# Interface mutations in a minibinder against a RimI-like acetylase

Target sequence: MLTIRKADLGDLKAVKTIDQLLFGADSYPLFVLRQFYDITGEYLLVAEAGGEVVGYMLSHLDRQNKKGWLLSLGVLPAHRGKRIGEKLMAAAMVSMETQSATELYLTVHPDNAAGISIYTRLGFKVQEEIPDYYLDGSPRLLMSKRIPF

Starting binder sequence: PTEEEKRLAEEIIRLMNRLRRLLFEYVRRYKEKIGDELNEEFLDIALAYVWIFIDALNMIDNNGGRETFERIKKKIEELEEEIEKAIREVDAL

A model of the two together, with the target as the first chain:
């Protein structure tokens, strides 16, 4: 049985483990995850199956500008194919819509064809390519979608 | 776009707004009675909503016609029925 809920403080090590497994050197340090928990914990979601955290979604709502940011999404490989990532995304999107968000944003590496395909299918469109997004020579596509009609 | 395409786009927007209002009611009642832990039924509803929203956007962006409109309208109505049932289940708790 799958549930999705706000992360508790005790979940951060599991989130870190998943993030590290999937993204290696590009993963968030644990102290940064703690800062996100304190600042935007309403939008740090975990997916739980059988008492185990199997996925997470880190996002943030800029309430002043009504813009949601989808910062990181991870699902344990052993639990892929069960639509957990889609459900995490849907939970975050619905929550942000109820909080009056009008747009969603994310960044994705131009070489990540699988990610681009998924986000395009979810209604995101490329707005800009930023050649040095992280100030380290690494390009990113800025993608966005409109939420309300 | 043709006049018919414009009318269909306006109508699909109206239907999507109706669906959103019902979804928001479900979210509010769910949070009140069950809380912040989202169960499988909630997640299935949320995911269905997201896919219908994408279909509606694609219809509008691509000037979809009557056939596409009727297909999306049917999906909206089916999800509305599912949400109404889910609201009754939550209210019974």
């Amino acid at each position: 049985m799958l549930t999705i809920r706000k992360a508790d403080l005790g979940d951060l090590k599991a989130v870190k483990t998943i993030d590290q497994l999937l993204f290696g050197a590009d993963s968030y340090p644990l102290f940064v995850l703690r800062q996100f928990y304190d600042i935007t914990g309403e939008y740090l979601l975990v997916a739980e199956a059988g008492g185990e955290v199997v996925g997470y979604m880190l996002s943030h709502l800029d309430r002043q500008n009504k813009k949601g940011w989808l910062l990181s999404l991870g699902v344990l490989p052993a639990h892929r194919g069960k639509r957990i990532g889609e459900k995490l995304m849907a939970a975050a999107m619905v929550s942000m819509e109820t909080q009056s968000a009008t747009e969603l944003y994310l960044t994705v590496h131009p070489d990540n064809a699988a990610g681009i395909s998924i986000y395009t299918r979810l209604g995101f469109k490329v707005q800009e390519e930023i050649p040095d997004y992280y100030l380290d020579g690494s390009p990113r596509l800025l993608m966005s979608k409109r939420i309300p009609f | 776009p043709t006049e018919e395409e414009k009318r269909l786009a306006e109508e699909i927007i109206r239907l999507m707004n109706r669906l959103r209002r019902l979804l928001f009611e479900y979210v509010r009642r769910y949070k009140e009675k069950i809380g912040d832990e989202l169960n499988e039924e909630f997640l299935d509803i949320a995911l269905a909503y997201v896919w219908i929203f994408i279909d509606a956007l694609n219809m509008i962006d691509n000037n979809g016609g009557r056939e596409t409109f009727e297909r999306i309208k049917k999906k909206i109505e089916e999800l509305e029925e599912e949400i109404e049932k889910a609201i009754r289940e939550v209210d019974a708790l």

The target was a ribosomal protein S18 acetylase RimI-like enzyme from Hymenobacteraceae. The site centred on a helical surface where Ala90, Met93, Val94 and Leu122 lay among charged residues, including Glu86, Lys87 and Glu97. It extended to the target's N-terminal strand and to its C-terminal segment, Lys145 to Phe149. The 93-residue binder covered this site with helix 1, helix 2 and the loop between them.

All structures and outcomes described here were computed, and none has been tested experimentally. Each mutant was built on, and compared with, the best design up to that point, called the reference.

## The face of helix 2 and its flanking contacts

The W51E mutation replaced a tryptophan in binder helix 2 that rested against target Leu122. The mutant was a better predicted binder and became the reference. Glu51 formed a salt bridge with target Arg83, which probably outweighed its closeness to the like-charged Glu86. Among the changes elsewhere, binder Leu47 reached Arg83 and binder Asp61 paired with target Arg146.

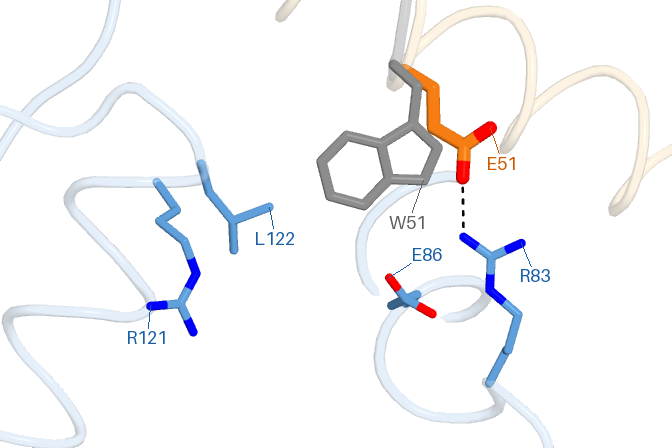
W51E, with the old side chain in gray, the new one in orange, and target Arg83, Glu86, Arg121 and Leu122 in blue. These views use one predicted model apiece and draw its polar contacts as dashes; a bond that most other predictions lack is treated as absent in the text.

F24M/L38K altered binder Phe24, which lay against target Glu97 and Thr98, and Leu38 in the loop, which shared a backbone hydrogen bond with target Ile4. This combination gave a poorer predicted binder and was dropped. Met24 touched only Thr98, Lys38 kept the backbone bond, and binder Glu40 lost its packing against target Leu2. A charge beside the nonpolar Ile4 may have been unfavorable, but this mutant could not separate the two mutations.

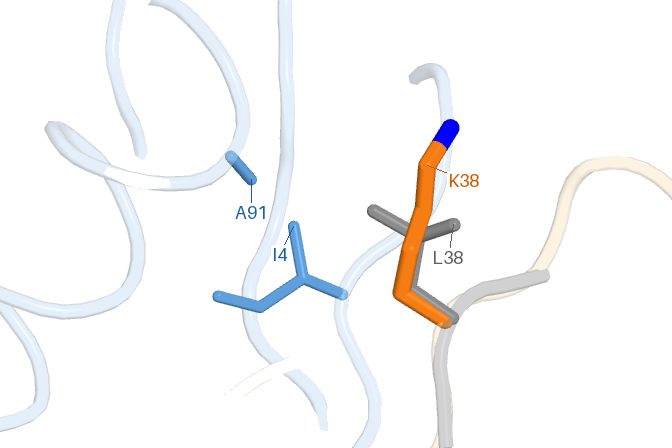
L38K beside target Ile4 and Ala91.

Binder Phe53 contacted target Met93, Lys145, Ile147, Pro148 and Phe149 before the F53H mutation. The result was a better predicted binder, and the change was carried forward. His53 stayed against Ile147 and Phe149 and added a hydrogen bond to the Ile147 backbone. A smaller ring bearing polar nitrogens probably suited this stretch, where the target offered backbone groups as well as nonpolar side chains.

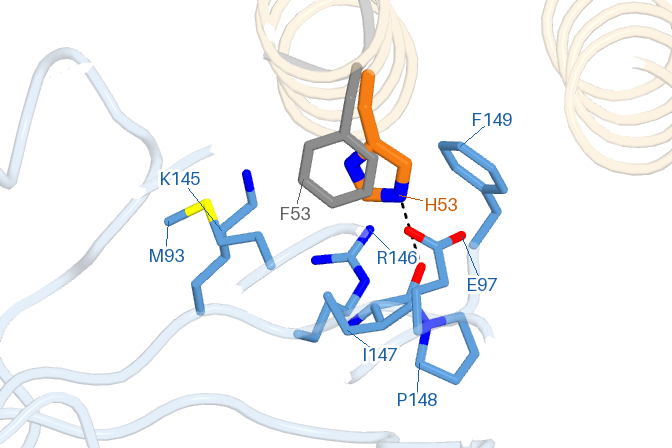
F53H with target Met93, Glu97 and Lys145 to Phe149.

Y49K replaced a binder tyrosine that both leaned on target Glu97 and hydrogen-bonded to it. The mutant was a poorer predicted binder, so Tyr49 stayed. Lys49 made a salt bridge with Glu97 but lost the packing. An ion pair from a flexible side chain apparently did not make up for the ring.

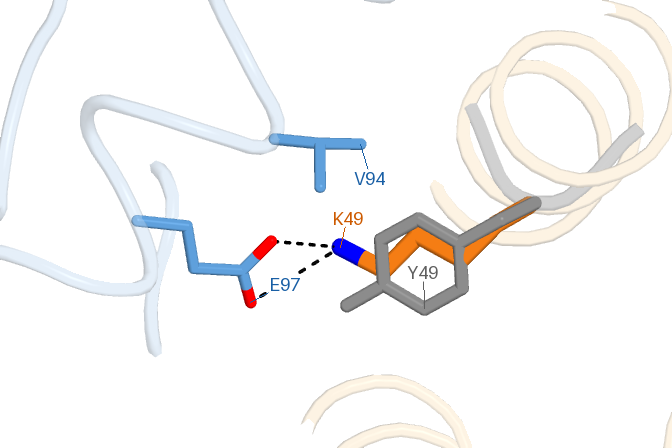
Y49K near target Val94 and Glu97.

## The connecting loop and the target's helical surface

In the binder loop, E37Q changed a glutamate that touched and hydrogen-bonded to target Thr3 while lying near the like-charged target Glu48. Predicted binding was about the same, and the reference was retained. Gln37 preserved both Thr3 contacts without the charge, suggesting that any repulsion had cost little.

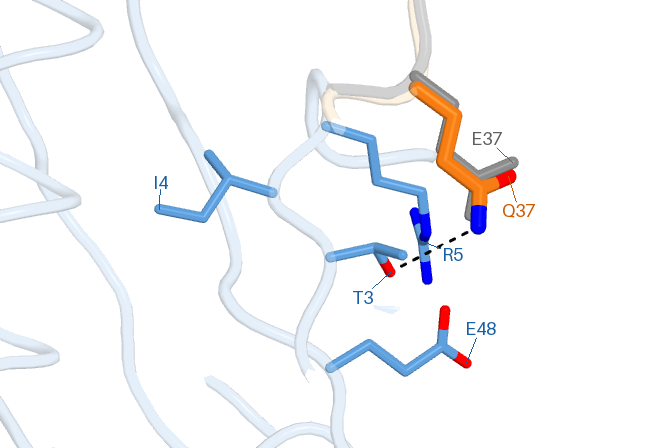
E37Q with target Thr3, Ile4, Arg5 and Glu48.

L23W enlarged a side chain of binder helix 1 that sat against target Val94. It produced a poorer predicted binder and was not kept. Trp23 still touched Val94 and some packing appeared elsewhere, but binder Ala46 left target Ala90, and binder Glu40 and His53 lost their hydrogen bonds to the target backbone. The bulky indole may have shifted the seating of the whole binder.

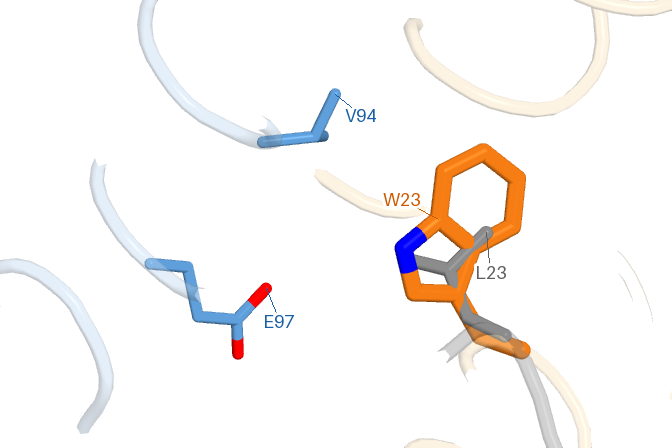
L23W facing target Val94 and Glu97.

F42Y/I54T combined two mutations in binder helix 2, where Phe42 had no consistent target contact and Ile54 lay against target Leu122 and Gly123. The double mutant was a better predicted binder and became the reference. Tyr42 only grazed target Val94. Thr54 kept the earlier packing and formed hydrogen bonds with the backbones of Leu122 and Gly123 and with target Lys145, which binder His53 and Leu57 now also touched. The threonine hydroxyl offered a plausible explanation, although neither mutation was tested alone.

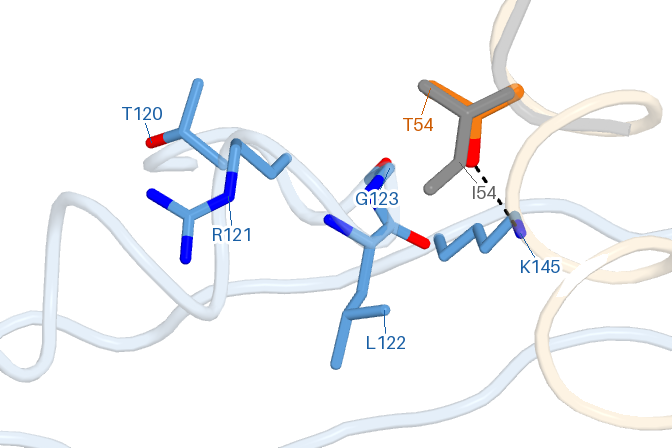
I54T with target Thr120 to Gly123 and Lys145.

## The two ends of helix 2

E40P changed a residue at the start of binder helix 2 that touched target Leu2 and hydrogen-bonded to its backbone. The mutant was a comparable predicted binder and was not adopted. Pro40 gave up both contacts and met target Met1 instead. Proline is often tolerated in a helix's first turn, which may explain the lack of a penalty.

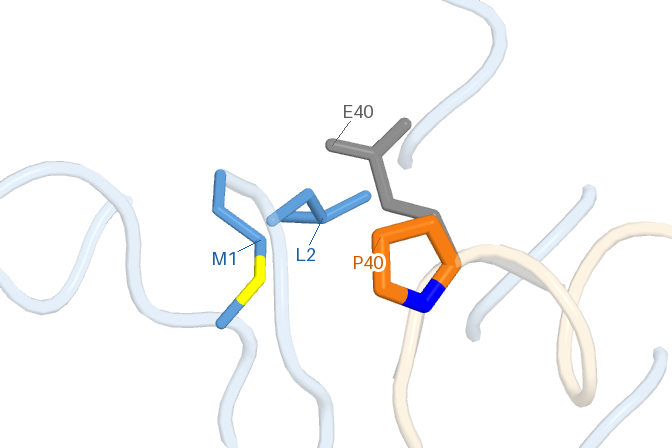
E40P beside target Met1 and Leu2.

Binder Asp44, which formed a salt bridge with target Lys87, was lengthened by D44E. This left predicted binding essentially unchanged, and Asp44 remained. Glu44 had no persistent target contact, so the bridge probably contributed little, as is common for ion pairs open to water.

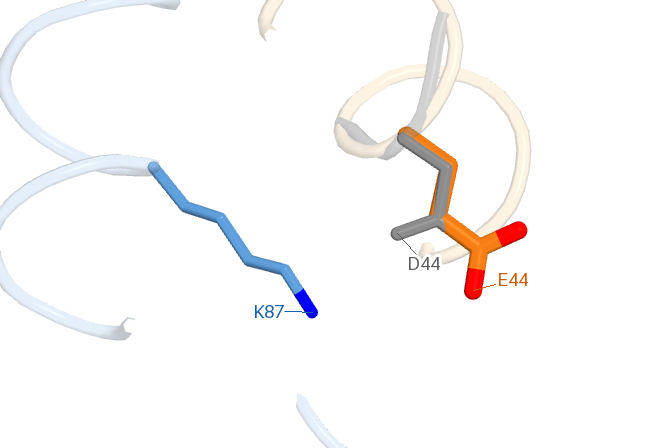
D44E near target Lys87.

Toward the other end of the helix, I60L exchanged a binder isoleucine touching target Phe149 for its isomer. The mutant was neither a better nor a poorer predicted binder, and the reference stood. Leu60 also touched Phe149, suggesting that the branching of this side chain mattered little.

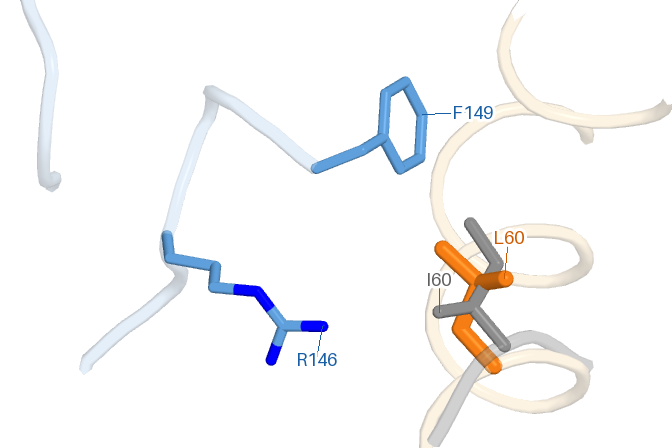
I60L with target Arg146 and Phe149.

## The target's terminal segments and Glu97

I13L/L38V altered binder Ile13, which touched target Phe149, and binder Leu38, which met target Ile4 through packing and a backbone hydrogen bond. The pair gave a similar predicted binder and was set aside. All these contacts persisted, consistent with both positions accepting a related aliphatic side chain.

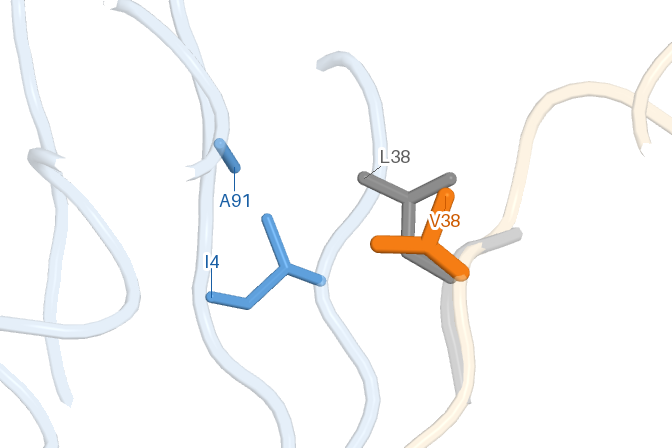
L38V beside target Ile4 and Ala91.

L43F placed a ring where binder Leu43 lay among target Leu2, Ile4 and Lys87. Predicted binding hardly moved, so Leu43 was kept. Phe43 held those contacts and added target Thr3, while binder Ala46 reached target Val94. The added contacts brought no evident benefit.

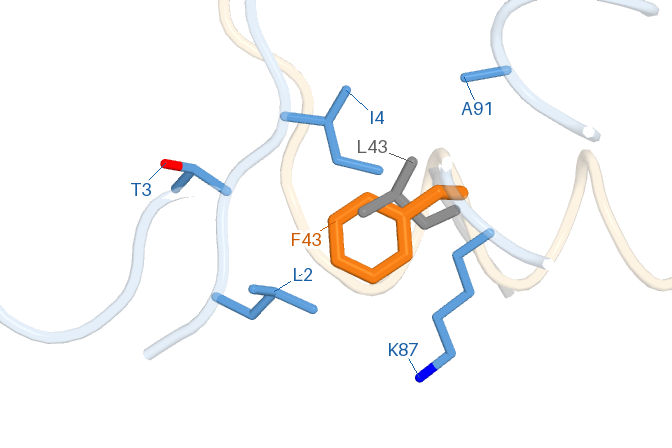
L43F among target Leu2, Thr3, Ile4, Lys87 and Ala91.

Binder Leu57, in contact with target Lys145, Arg146 and Phe149, was the site of L57M. As a predicted binder the mutant was on a par with the reference, which it did not replace. Met57 lost Lys145 but retained Arg146 and Phe149, and that packing was apparently sufficient.

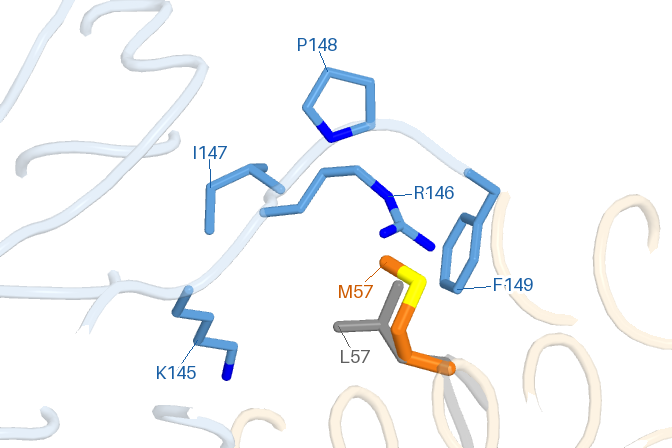
L57M alongside target Lys145 to Phe149.

F24M was then made alone, again replacing the binder ring that lay against target Glu97 and Thr98. It yielded an equivalent predicted binder, and Phe24 stayed. This time Met24 kept both contacts. The result pointed to L38K as the likelier cause of the loss in F24M/L38K, although the reference had changed in between.

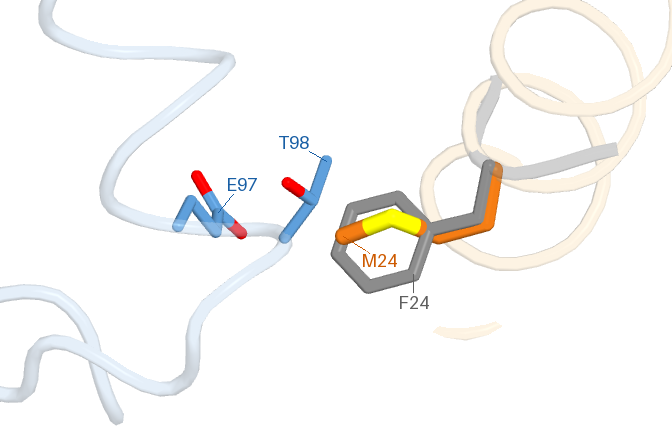
F24M facing target Glu97 and Thr98.

R20K replaced a binder arginine that rested on target Glu97 and formed a salt bridge with it. The mutant was about as good a predicted binder as the reference and was not carried forward. Lys20 instead hydrogen-bonded to the backbone of target Phe149. Binder Asn17 and Leu57 gained contacts with target Phe149 and Pro148, respectively, while binder His53 lost its packing and hydrogen bond with target Ile147. These gains and losses may have cancelled.

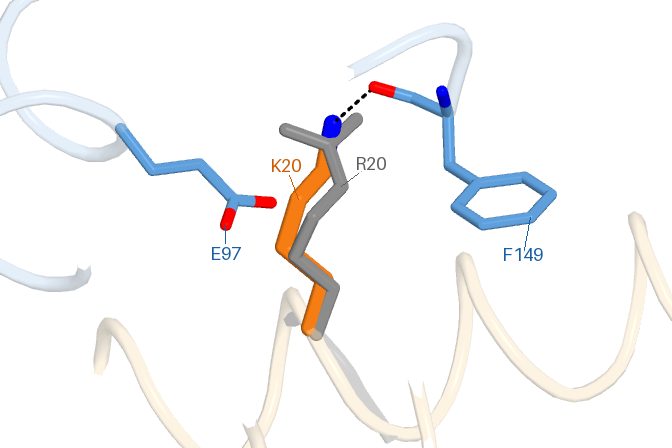
R20K with target Glu97 and Phe149.

## The whole interface

The best design overall carried F42Y/W51E/F53H/I54T. It was a far better predicted binder than the starting design, and its interface was modelled with confidence.

Final binder sequence: PTEEEKRLAEEIIRLMNRLRRLLFEYVRRYKEKIGDELNEEYLDIALAYVEIHTDALNMIDNNGGRETFERIKKKIEELEEEIEKAIREVDAL

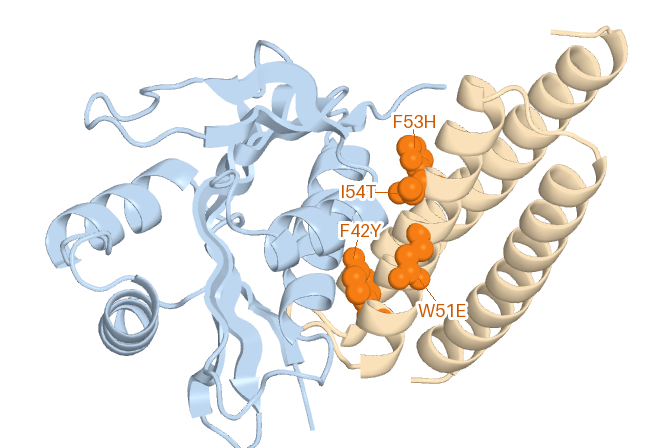
The final complex, with the target in pale blue, the binder in pale orange and the side chains that differ from the start as orange spheres.

The predictions favored a nonpolar centre bordered by well-placed polar groups. Binder Leu23, Ala46, Leu47 and Val50 covered the target helix around Ala90 and Val94, while binder Ile13, Met16, Ala56, Leu57 and Ile60 gathered around target Phe149. Along helix 2, the preferred residues were a tyrosine at 49 against target Glu97, a glutamate at 51 facing target Arg83, and a histidine at 53 beside the backbone of target Ile147. Threonine at 54, bonded to the backbone of target Leu122 and Gly123, was favored in combination with Tyr42.

Similar side chains were tolerated at binder positions 13, 20, 24, 37, 38, 43, 44, 57 and 60, as was proline at 40, without predicted gain. The predictions argued against tryptophan at 23, lysine in place of the ring at 49 and, less certainly, lysine at 38, where an aliphatic residue suited target Ile4.